# Designing a minibinder against heat shock protein 15

The site on heat shock protein 15 from Gammaproteobacteria posed a mixed chemical problem. Its loops and short helical stretches put aliphatic side chains beside backbone groups that need hydrogen-bond partners, so a binder had to cover the first without stranding the second. Nothing here was measured: every structure and binding outcome is a prediction.

Target sequence: MSGPADAVRLDRWLWATRAFKTRALAQDAVRRGQVGVNGQTAKPSRGIRVGDIVAFSKAGVRDEVEVLVLLNDRVGAPVATQAMRRTENGDRLHAEDTERRRIERLQNQSVAPTHRPNKQGRRAIRRFKESS

Starting 93-residue minibinder: SSFSRRFSVLDSRGREIIVDIDMTSRIDEGGRELINVRVVARRGGDSATALVRLTRPGDRLNVRLRLLSSNDDELALVAIRVANRVIRALRAQ

Folding the sequences together gives this model.
């Protein structure tokens, strides 16, 4: 009752919530120190509990979420979304890393002139967003 | 003590999802109240089960929600939403 009901392995939860495509990828990320729990690095077998704060980095973008639901098995995206909530700090980290990567891409392009879409291009983009 | 309730909701296609809630409460040796809630959502041969463990040590309310099993995402969402409703009701006490 108490043990399994209170915790799930960190690597399993990361896979179950779809943060990583496979459990092996989740284990690798944890072992490389790319995942933290409550401000500390952890082992893949670390027990995750409701209320824990999980921080991870994927493709150079940091994220941070609160655990809301313990999951034993992989679920669809709508259920995974209900199992976690991005923290305010997670929103900030994501925004910072996204901007940093944008600046890095511009610097690597050797400052080519920015090409703005014309009026028709902006309308098409807007209609696409409204239809999806 | 114990409490059981059965009710139904409709799925996205108008089919009946049967929901069972089973709750038990006891006081452990240290005087802490332990509440266990089992929520099962069923439709045909499919089901989803959520477990809630709630403890009230002193002034704090510790809640642990687990999706124990599920073979249908819609039923899983129902089980989780019902579990959260029970948690909110217990917090209001």
């Amino acid at each position: 009752m108490s043990g399994p009901a209170d915790a799930v392995r960190l690597d399993r939860w990361l896979w179950a919530t779809r943060a990583f495509k496979t459990r092996a990828l989740a284990q690798d990320a944890v072992r490389r120190g790319q995942v933290g729990v409550n401000g500390q690095t952890a082992k893949p077998s670390r027990g995750i509990r409701v209320g824990d704060i999980v921080a991870f980095s994927k493709a150079g973008v940091r994220d941070e979420v609160e655990v809301l639901v313990l999951l034993n098995d992989r679920v669809g995206a709508p259920v995974a979304t209900q199992a976690m909530r991005r923290t305010e700090n997670g929103d900030r980290l994501h925004a910072e890393d996204t901007e940093r990567r944008r600046i890095e891409r511009l610097q690597n392009q050797s400052v080519a002139p920015t090409h703005r879409p014309n009026k028709q291009g902006r309308r098409a983009i807007r209609r696409f967003k409204e239809s999806s | 003590s114990s409490f059981s309730r059965r009710f139904s909701v409709l799925d996205s296609r108008g089919r009946e999802i049967i929901v069972d809630i089973d709750m038990t409460s006891r006081i452990d040796e240290g005087g802490r109240e332990l509440i266990n809630v089992r929520v099962v959502a069923r439709r045909g041969g499919d089901s989803a089960t959520a477990l809630v463990r709630l403890t009230r040590p002193g002034d704090r309310l510790n809640v642990r929600l687990r999706l124990l099993s599920s073979n249908d995402d819609e039923l899983a969402l129902v089980a989780i939403r019902v579990a959260n409703r029970v948690i909110r009701a217990l917090r209001a006490q």

In the starting model, L65 and L67 on binder strand 5 paired with the backbone of target L70, binder arginines reached the target's N-terminal region, and the binder helix lay against target P78 and V79. Each candidate was made from, and compared with, the incumbent, meaning the best design so far. Substituted residues are always the binder's, and their contact partners are the target's.

## Strand 5 and the helix

Candidate 1 was L65->A, at a strand 5 leucine that rested on target V69 and shared a backbone hydrogen bond with L70. What happened to predicted binding was that it fell sharply. No reliable pose emerged. Alanine can still make backbone hydrogen bonds, so the likely cost was the lost side-chain packing.

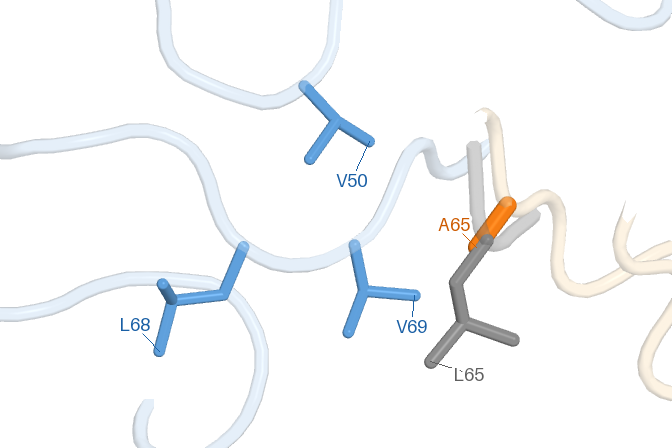
L65->A laid onto the earlier pose near target V50, L68 and V69, with the old side chain gray, the new one orange and target residues blue. Only one of the repeated predictions is pictured each time, with dashes for its possible hydrogen bonds; the description keeps to bonds found in a majority of the models.

Candidate 2 was A79->V, at a binder helix position with no lasting target contact. It left the predicted hold on the target tighter, and became the incumbent. The valine made no steady contact either, so any benefit was probably indirect, perhaps through packing within the binder. Strand 5 now sat two residues out of its earlier register, with binder V63 on target V69 and binder L65 on target L71.

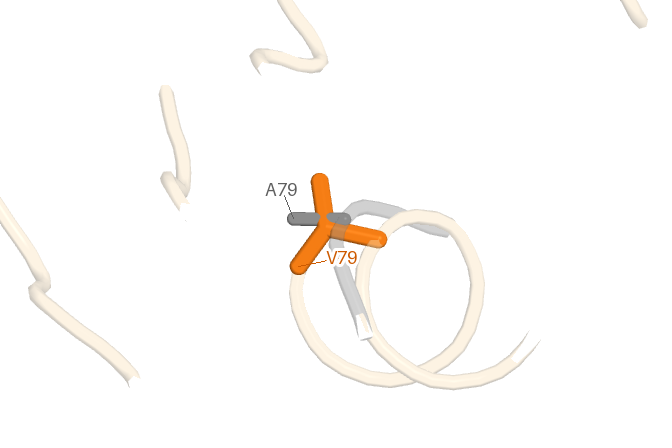
A79->V, with no target residue near enough to draw.

Candidate 3 applied L65->A to this incumbent, where the leucine lay against L71 and paired with the L70 backbone. Scored against the target, it showed a large loss in predicted affinity. It could not be placed reliably, suggesting that the leucine's bulk mattered in either register.

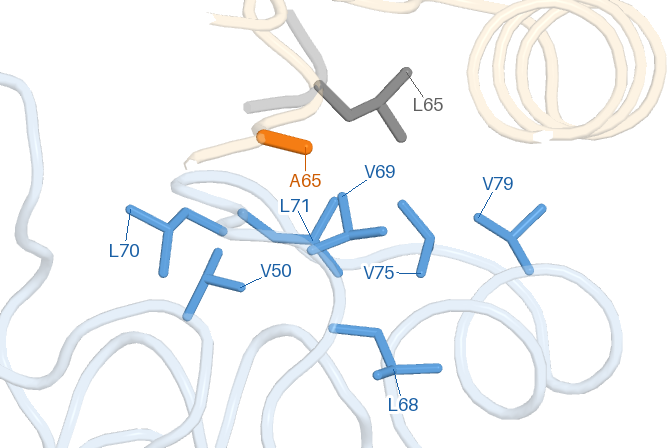
L65->A laid onto the earlier pose, with target V50, L68 to L71, V75 and V79.

Candidate 4 combined R32->F, V63->A, L65->F and L77->R. R32, on strand 3, had no steady partner. V63 and L65 paired with L70 and touched V69 and L71 respectively, while helix residue L77 covered target P78 and V79. The model said the set greatly weakened the interface, and gave no dependable pose. Reshaping the strand's packing while putting a charge against a nonpolar patch plausibly hurt, though the effects could not be separated.

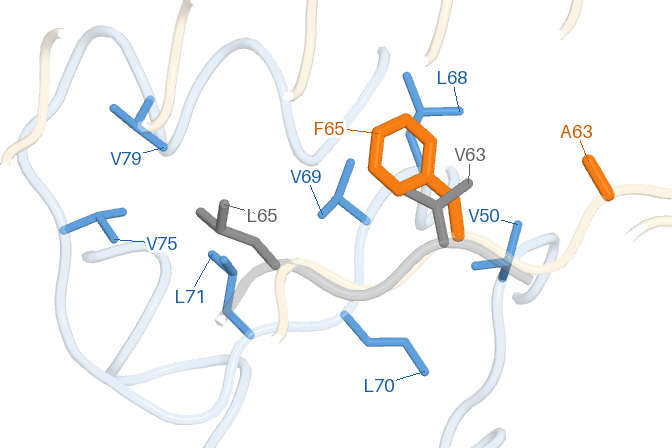
L65->F and V63->A laid onto the earlier pose, near target V69, L70 and L71.

Candidate 5 combined N36->D on strand 3, R64->V on strand 5, and V86->I and L90->A in the helix. Only R64 had steady contacts, bonding to the backbones of A5 and A7 and leaning on L70. The set was worth a look because it improved predicted binding, and all four substitutions were carried forward.

V64 packed against D6, and D36 grazed M1. The pose shifted: binder L65 returned to target V69, binder R66 took over the bonds to A5 and A7, and binder R53 and N62 let go of D6. Removing a competing arginine may have favored the original register, but no substitution was tested alone.

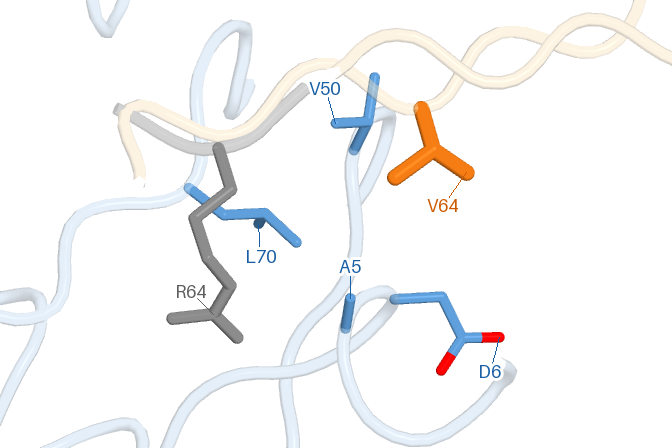
R64->V with the old binder laid onto the new pose, beside target A5, D6, V50 and L70.

## The helix face and the adjoining sheet

Candidate 6 carried V37->L, R53->L, D73->E and L77->F. V37 on strand 3 had no steady contact, and R53 on strand 4 skimmed M1, S2 and G3. In the helix, D73 bonded to the G76 backbone and touched target V79, while L77 covered target P78 and V79. Predicted binding went down steeply, with no trustworthy pose. The larger helix side chains may have fitted poorly there.

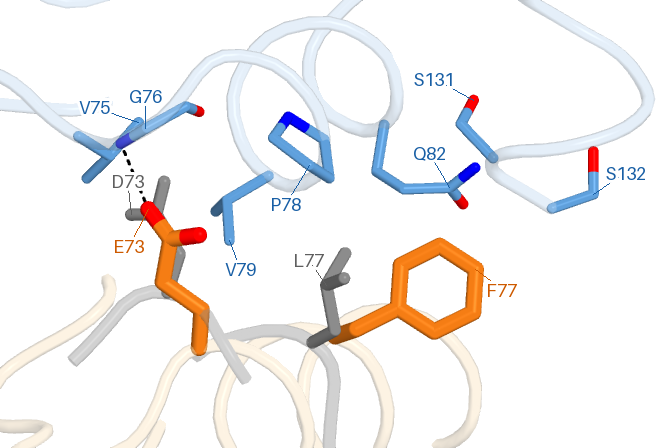
L77->F and D73->E, with target residues including G76, P78, V79 and Q82.

Candidate 7 carried L51->E, R53->P, L65->M and L67->I. The first two positions, on strand 4, had little or no target contact, whereas L65 and L67 paired with L70 and packed on V69 and L71. These changes left the modelled hold far looser, and no pose was convincing. Proline lacks a backbone NH and could have disrupted the binder's sheet, apart from any cost of replacing the leucines.

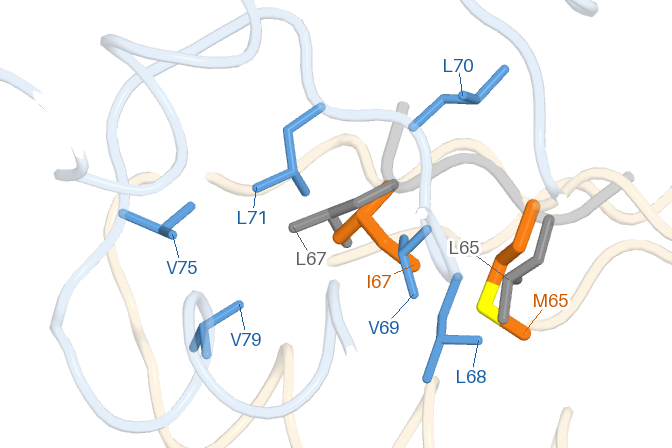
L65->M and L67->I laid onto the earlier pose, near target L68 to L71, V75 and V79.

Candidate 8 joined R53->L, at the fringe of the target's N-terminus, with L67->F, D73->F and L77->W. Those three had met target L70 and L71, G76 and V79, and P78 and V79, respectively. The result was a large loss in computed affinity, without a reliable pose. Three aromatic rings may have overcrowded the area where strand and helix met the target.

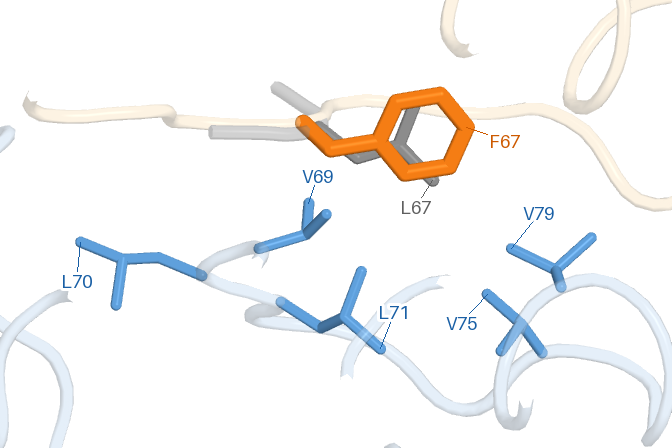
L67->F laid onto the earlier pose, beside target V69 to L71, V75 and V79.

Candidate 9 made L51->A, V64->T, L67->I and L77->V. L51 had no regular partner, V64 touched D6, L67 met L70 and L71, and L77 covered target P78 and V79. The model said the interface was much weaker.

T64 touched D6 and L70, V77 added Q82, A51 stayed clear, and binder V63 and I80 gained packing. However, I67 kept L71 but lost the backbone bond to L70, and the bonds from binder R66 to N72 and binder D73 to G76 disappeared. Extra packing apparently did not make up for lost hydrogen bonds.

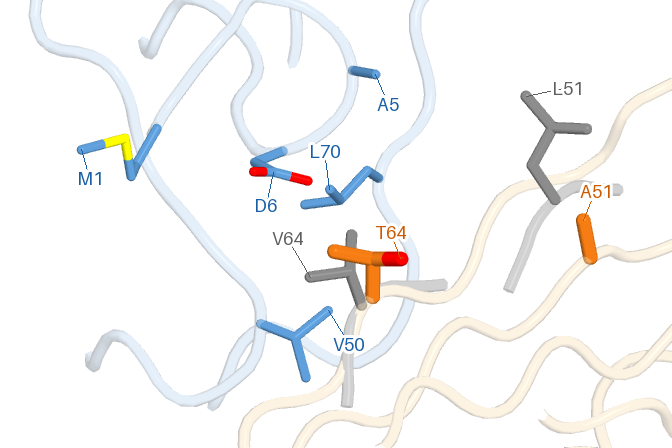
V64->T and L51->A, with target M1, A5, D6, V50 and L70.

## The sheet beside the target's N-terminus

Candidate 10 made R53->W, R66->L, L67->H and I80->V. R53 only brushed the N-terminus, as helix residue I80 did target V79 and Q82. R66 bonded to N72 and the A5 and A7 backbones while packing on A5 and L70, and L67 met L70 and L71. The set badly impaired predicted binding, and no credible pose remained. Leucine cannot supply arginine's side-chain hydrogen bonds, which was one plausible cause.

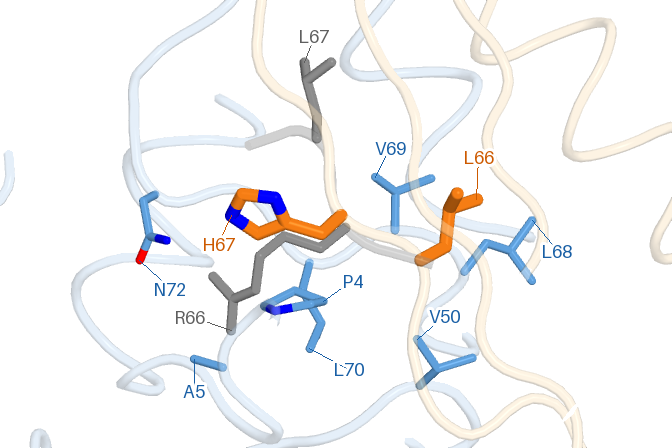
R66->L and L67->H, with target residues including P4, A5, L70 and N72.

Candidate 11 combined V37->I, V64->R, L67->I and A76->V. V37 had no stable contact, V64 touched D6, L67 met L70 and L71, and helix residue A76 sat against target V79. What happened to predicted binding was a steep drop, with the pose left uncertain. The restored arginine might have competed with binder R66, or the added branching might have disturbed close packing.

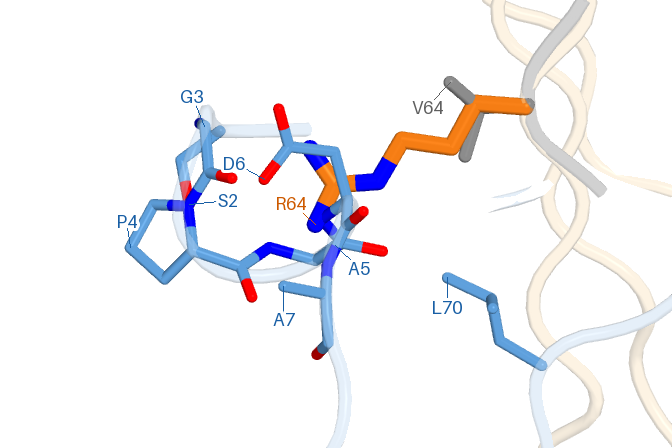
V64->R laid onto the earlier pose, beside target S2 to A7 and L70.

Candidate 12 combined R53->E, R66->K, L67->Y and D73->Y. R53 skimmed the N-terminus, R66 bridged A5, A7 and N72, L67 met L70 and L71, and D73 bonded to G76. The combination left the expected hold far looser, with no dependable pose. Lysine keeps the charge but lacks arginine's spread of hydrogen-bond donors, and the tyrosines may also have been too bulky.

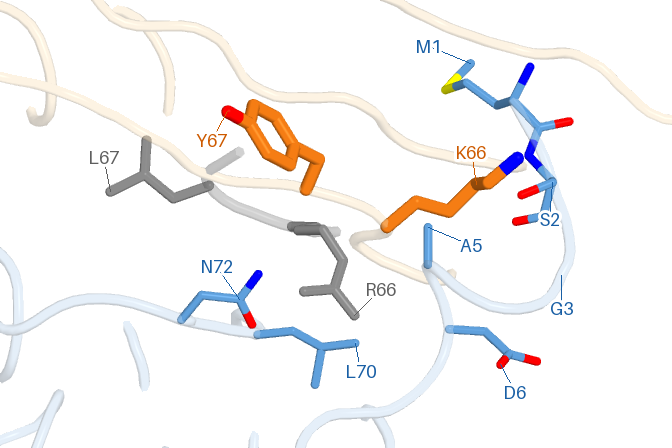
R66->K and L67->Y laid onto the earlier pose, with target residues including A5, D6, L70 and N72.

Candidate 13 carried D36->N, L51->P, V64->L and V79->A. D36 grazed M1 and V64 touched D6, while binder L51 and V79 had no steady partners. Scored against the target, it showed a large loss in predicted affinity. L64 packed on D6 and L70, and the other three made no lasting contact. Binder R66 lost its bonds to A7 and N72, possibly because the proline or the two reversions altered the supporting fold.

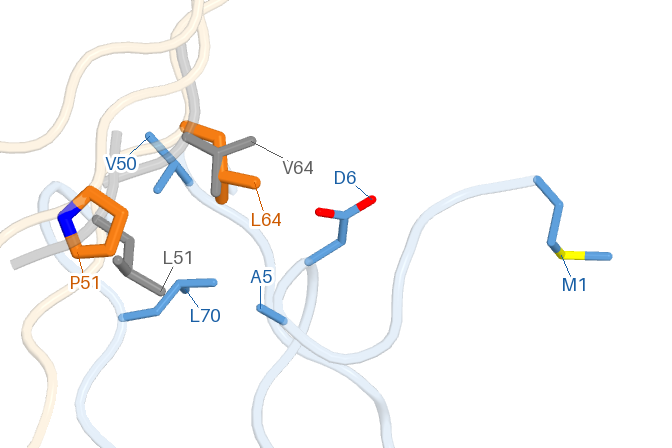
V64->L and L51->P, with target M1, A5, D6, V50 and L70.

Candidate 14 carried D36->Q, L51->I, R53->Y and L67->S. Only L67 had been firmly engaged, with L70 and L71; D36 and R53 brushed the N-terminus. The model said this greatly weakened the interface. The binder took a different pose, with S67 just reaching target F128 and the other three making no steady contact. Losing the leucine's nonpolar surface may have released the strand.

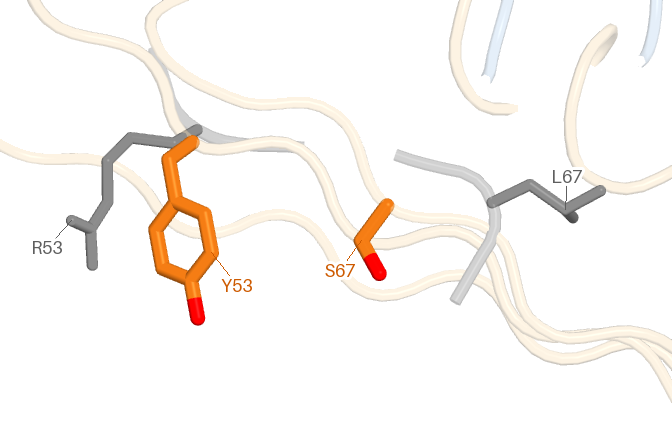
L67->S and R53->Y with the old binder laid onto the new pose, and no target residue near enough to draw.

Candidate 15 made V64->I, L65->F, R66->A and A76->M. V64 touched D6, L65 met V69 and L70, R66 bridged A5, A7 and N72, and A76 touched target V79. It merited a look because it severely impaired predicted binding.

F65 kept the leucine's contacts, I64 added P4, and M76 added V75. Binder S69 also gained a bond to target D73, and binder I80 reached Q82. A66, however, only grazed P4, V69 and L70. The missing arginine network was the likeliest cause, though it was not isolated.

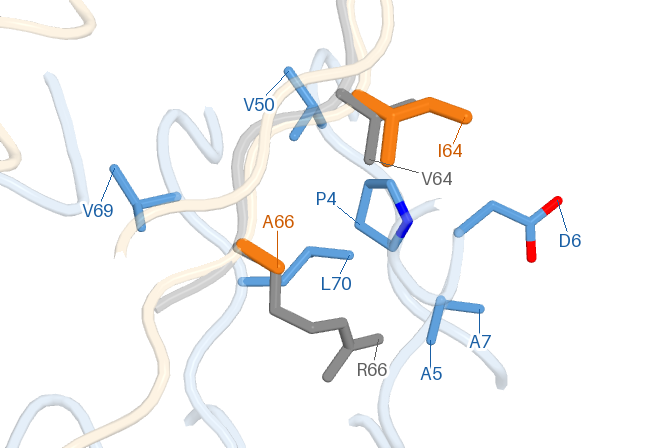
R66->A and V64->I, with target P4 to A7, V50, V69 and L70.

Candidate 16 was L51->V, at a strand 4 position without a steady partner. Predicted binding stayed about where it was, and the incumbent was retained. The valine packed on P4, but this peripheral contact seemed to add little.

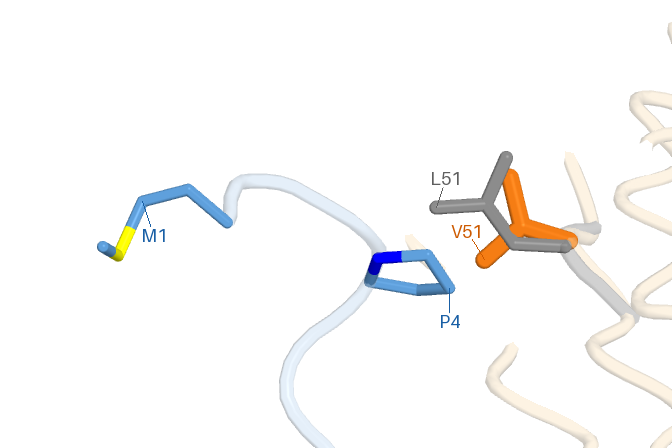
L51->V beside target M1 and P4.

## The nonpolar patch and its edges

Candidate 17 was L65->R, replacing the leucine that rested on V69 and paired with L70. It left the modelled hold far looser than the incumbent's. The pose changed, and R65 found no steady partner. Burying a charge among the target's aliphatic side chains was probably too costly.

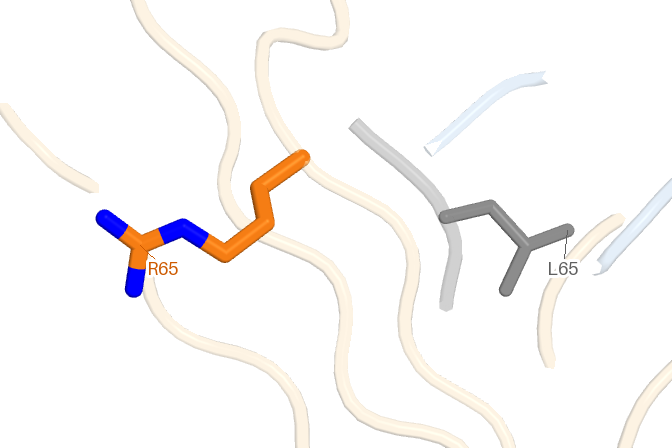
L65->R with the old binder laid onto the new pose, and no target residue within drawing range.

Candidate 18 was L77->H, at the helix leucine covering target P78 and V79. Scored against the target, it showed a large loss in computed affinity. H77 instead hydrogen-bonded to and packed on Q82, which binder I80 also reached. These new contacts apparently could not replace the nonpolar cover over proline and valine.

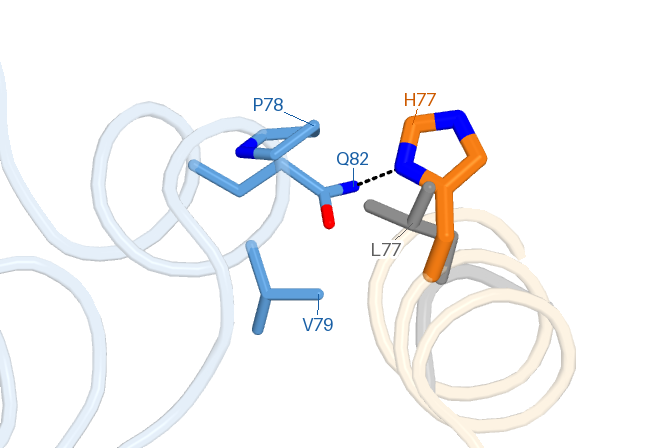
L77->H beside target P78, V79 and Q82.

Candidate 19 was N62->V, at a strand 5 position that no longer held the target. The model said the interface was essentially intact, and the substitution was not carried forward. The valine made no steady contact either, which probably explained the indifference.

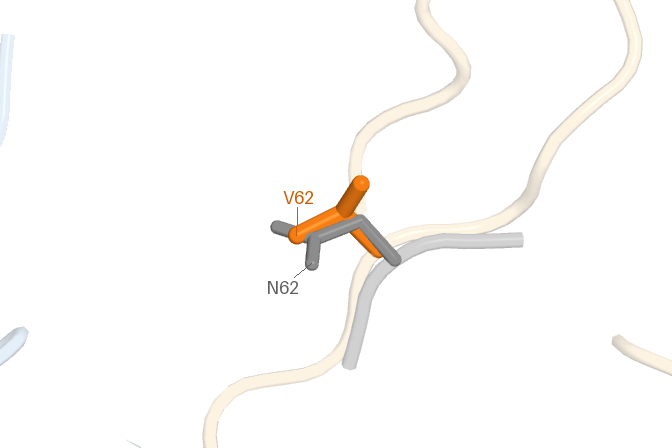
N62->V, with no target residue close enough to show.

## The whole interface

The best design was candidate 5, which carried N36->D, R64->V, A79->V, V86->I and L90->A relative to the start. It was predicted to bind far better than the starting design, and its interface was modelled with confidence.

Final sequence: SSFSRRFSVLDSRGREIIVDIDMTSRIDEGGRELIDVRVVARRGGDSATALVRLTRPGDRLNVVLRLLSSNDDELALVVIRVANRIIRAARAQ

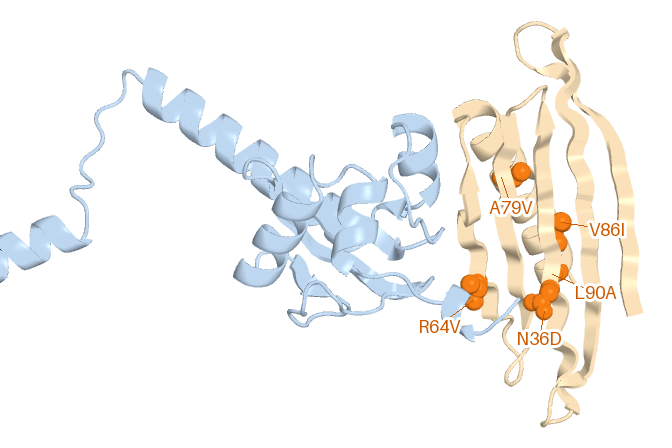
The final complex, with the target pale blue, the binder pale orange and side chains that differ from the start as orange spheres.

The predictions favored a binder strand paired with the backbone of target L70, with leucines at binder positions 65 and 67 covering target V69 and L71. Alanine or arginine at 65 was enough to cause a large predicted loss. Every replacement at 67 also fared badly, though always alongside other substitutions. At binder position 66 the models favored arginine, linking target A5, A7 and N72, and at 64 a valine against target D6. Both preferences likewise rested on combined substitutions.

On the binder helix, the favored arrangement was a nonpolar L77 over target P78 and V79, a small A76 against target V79, and D73 bonded to the target G76 backbone. Of these, only position 77 was tested alone. Binder positions 51 and 62 tolerated valine, and valine at binder position 79 helped without steady target contact.

The predictions argued against putting charged or polar side chains on the nonpolar patch and, less directly, against strand prolines and clusters of aromatic replacements. They favored keeping the existing hydrogen bonds and aliphatic packing over trading them for extra contacts at the rim.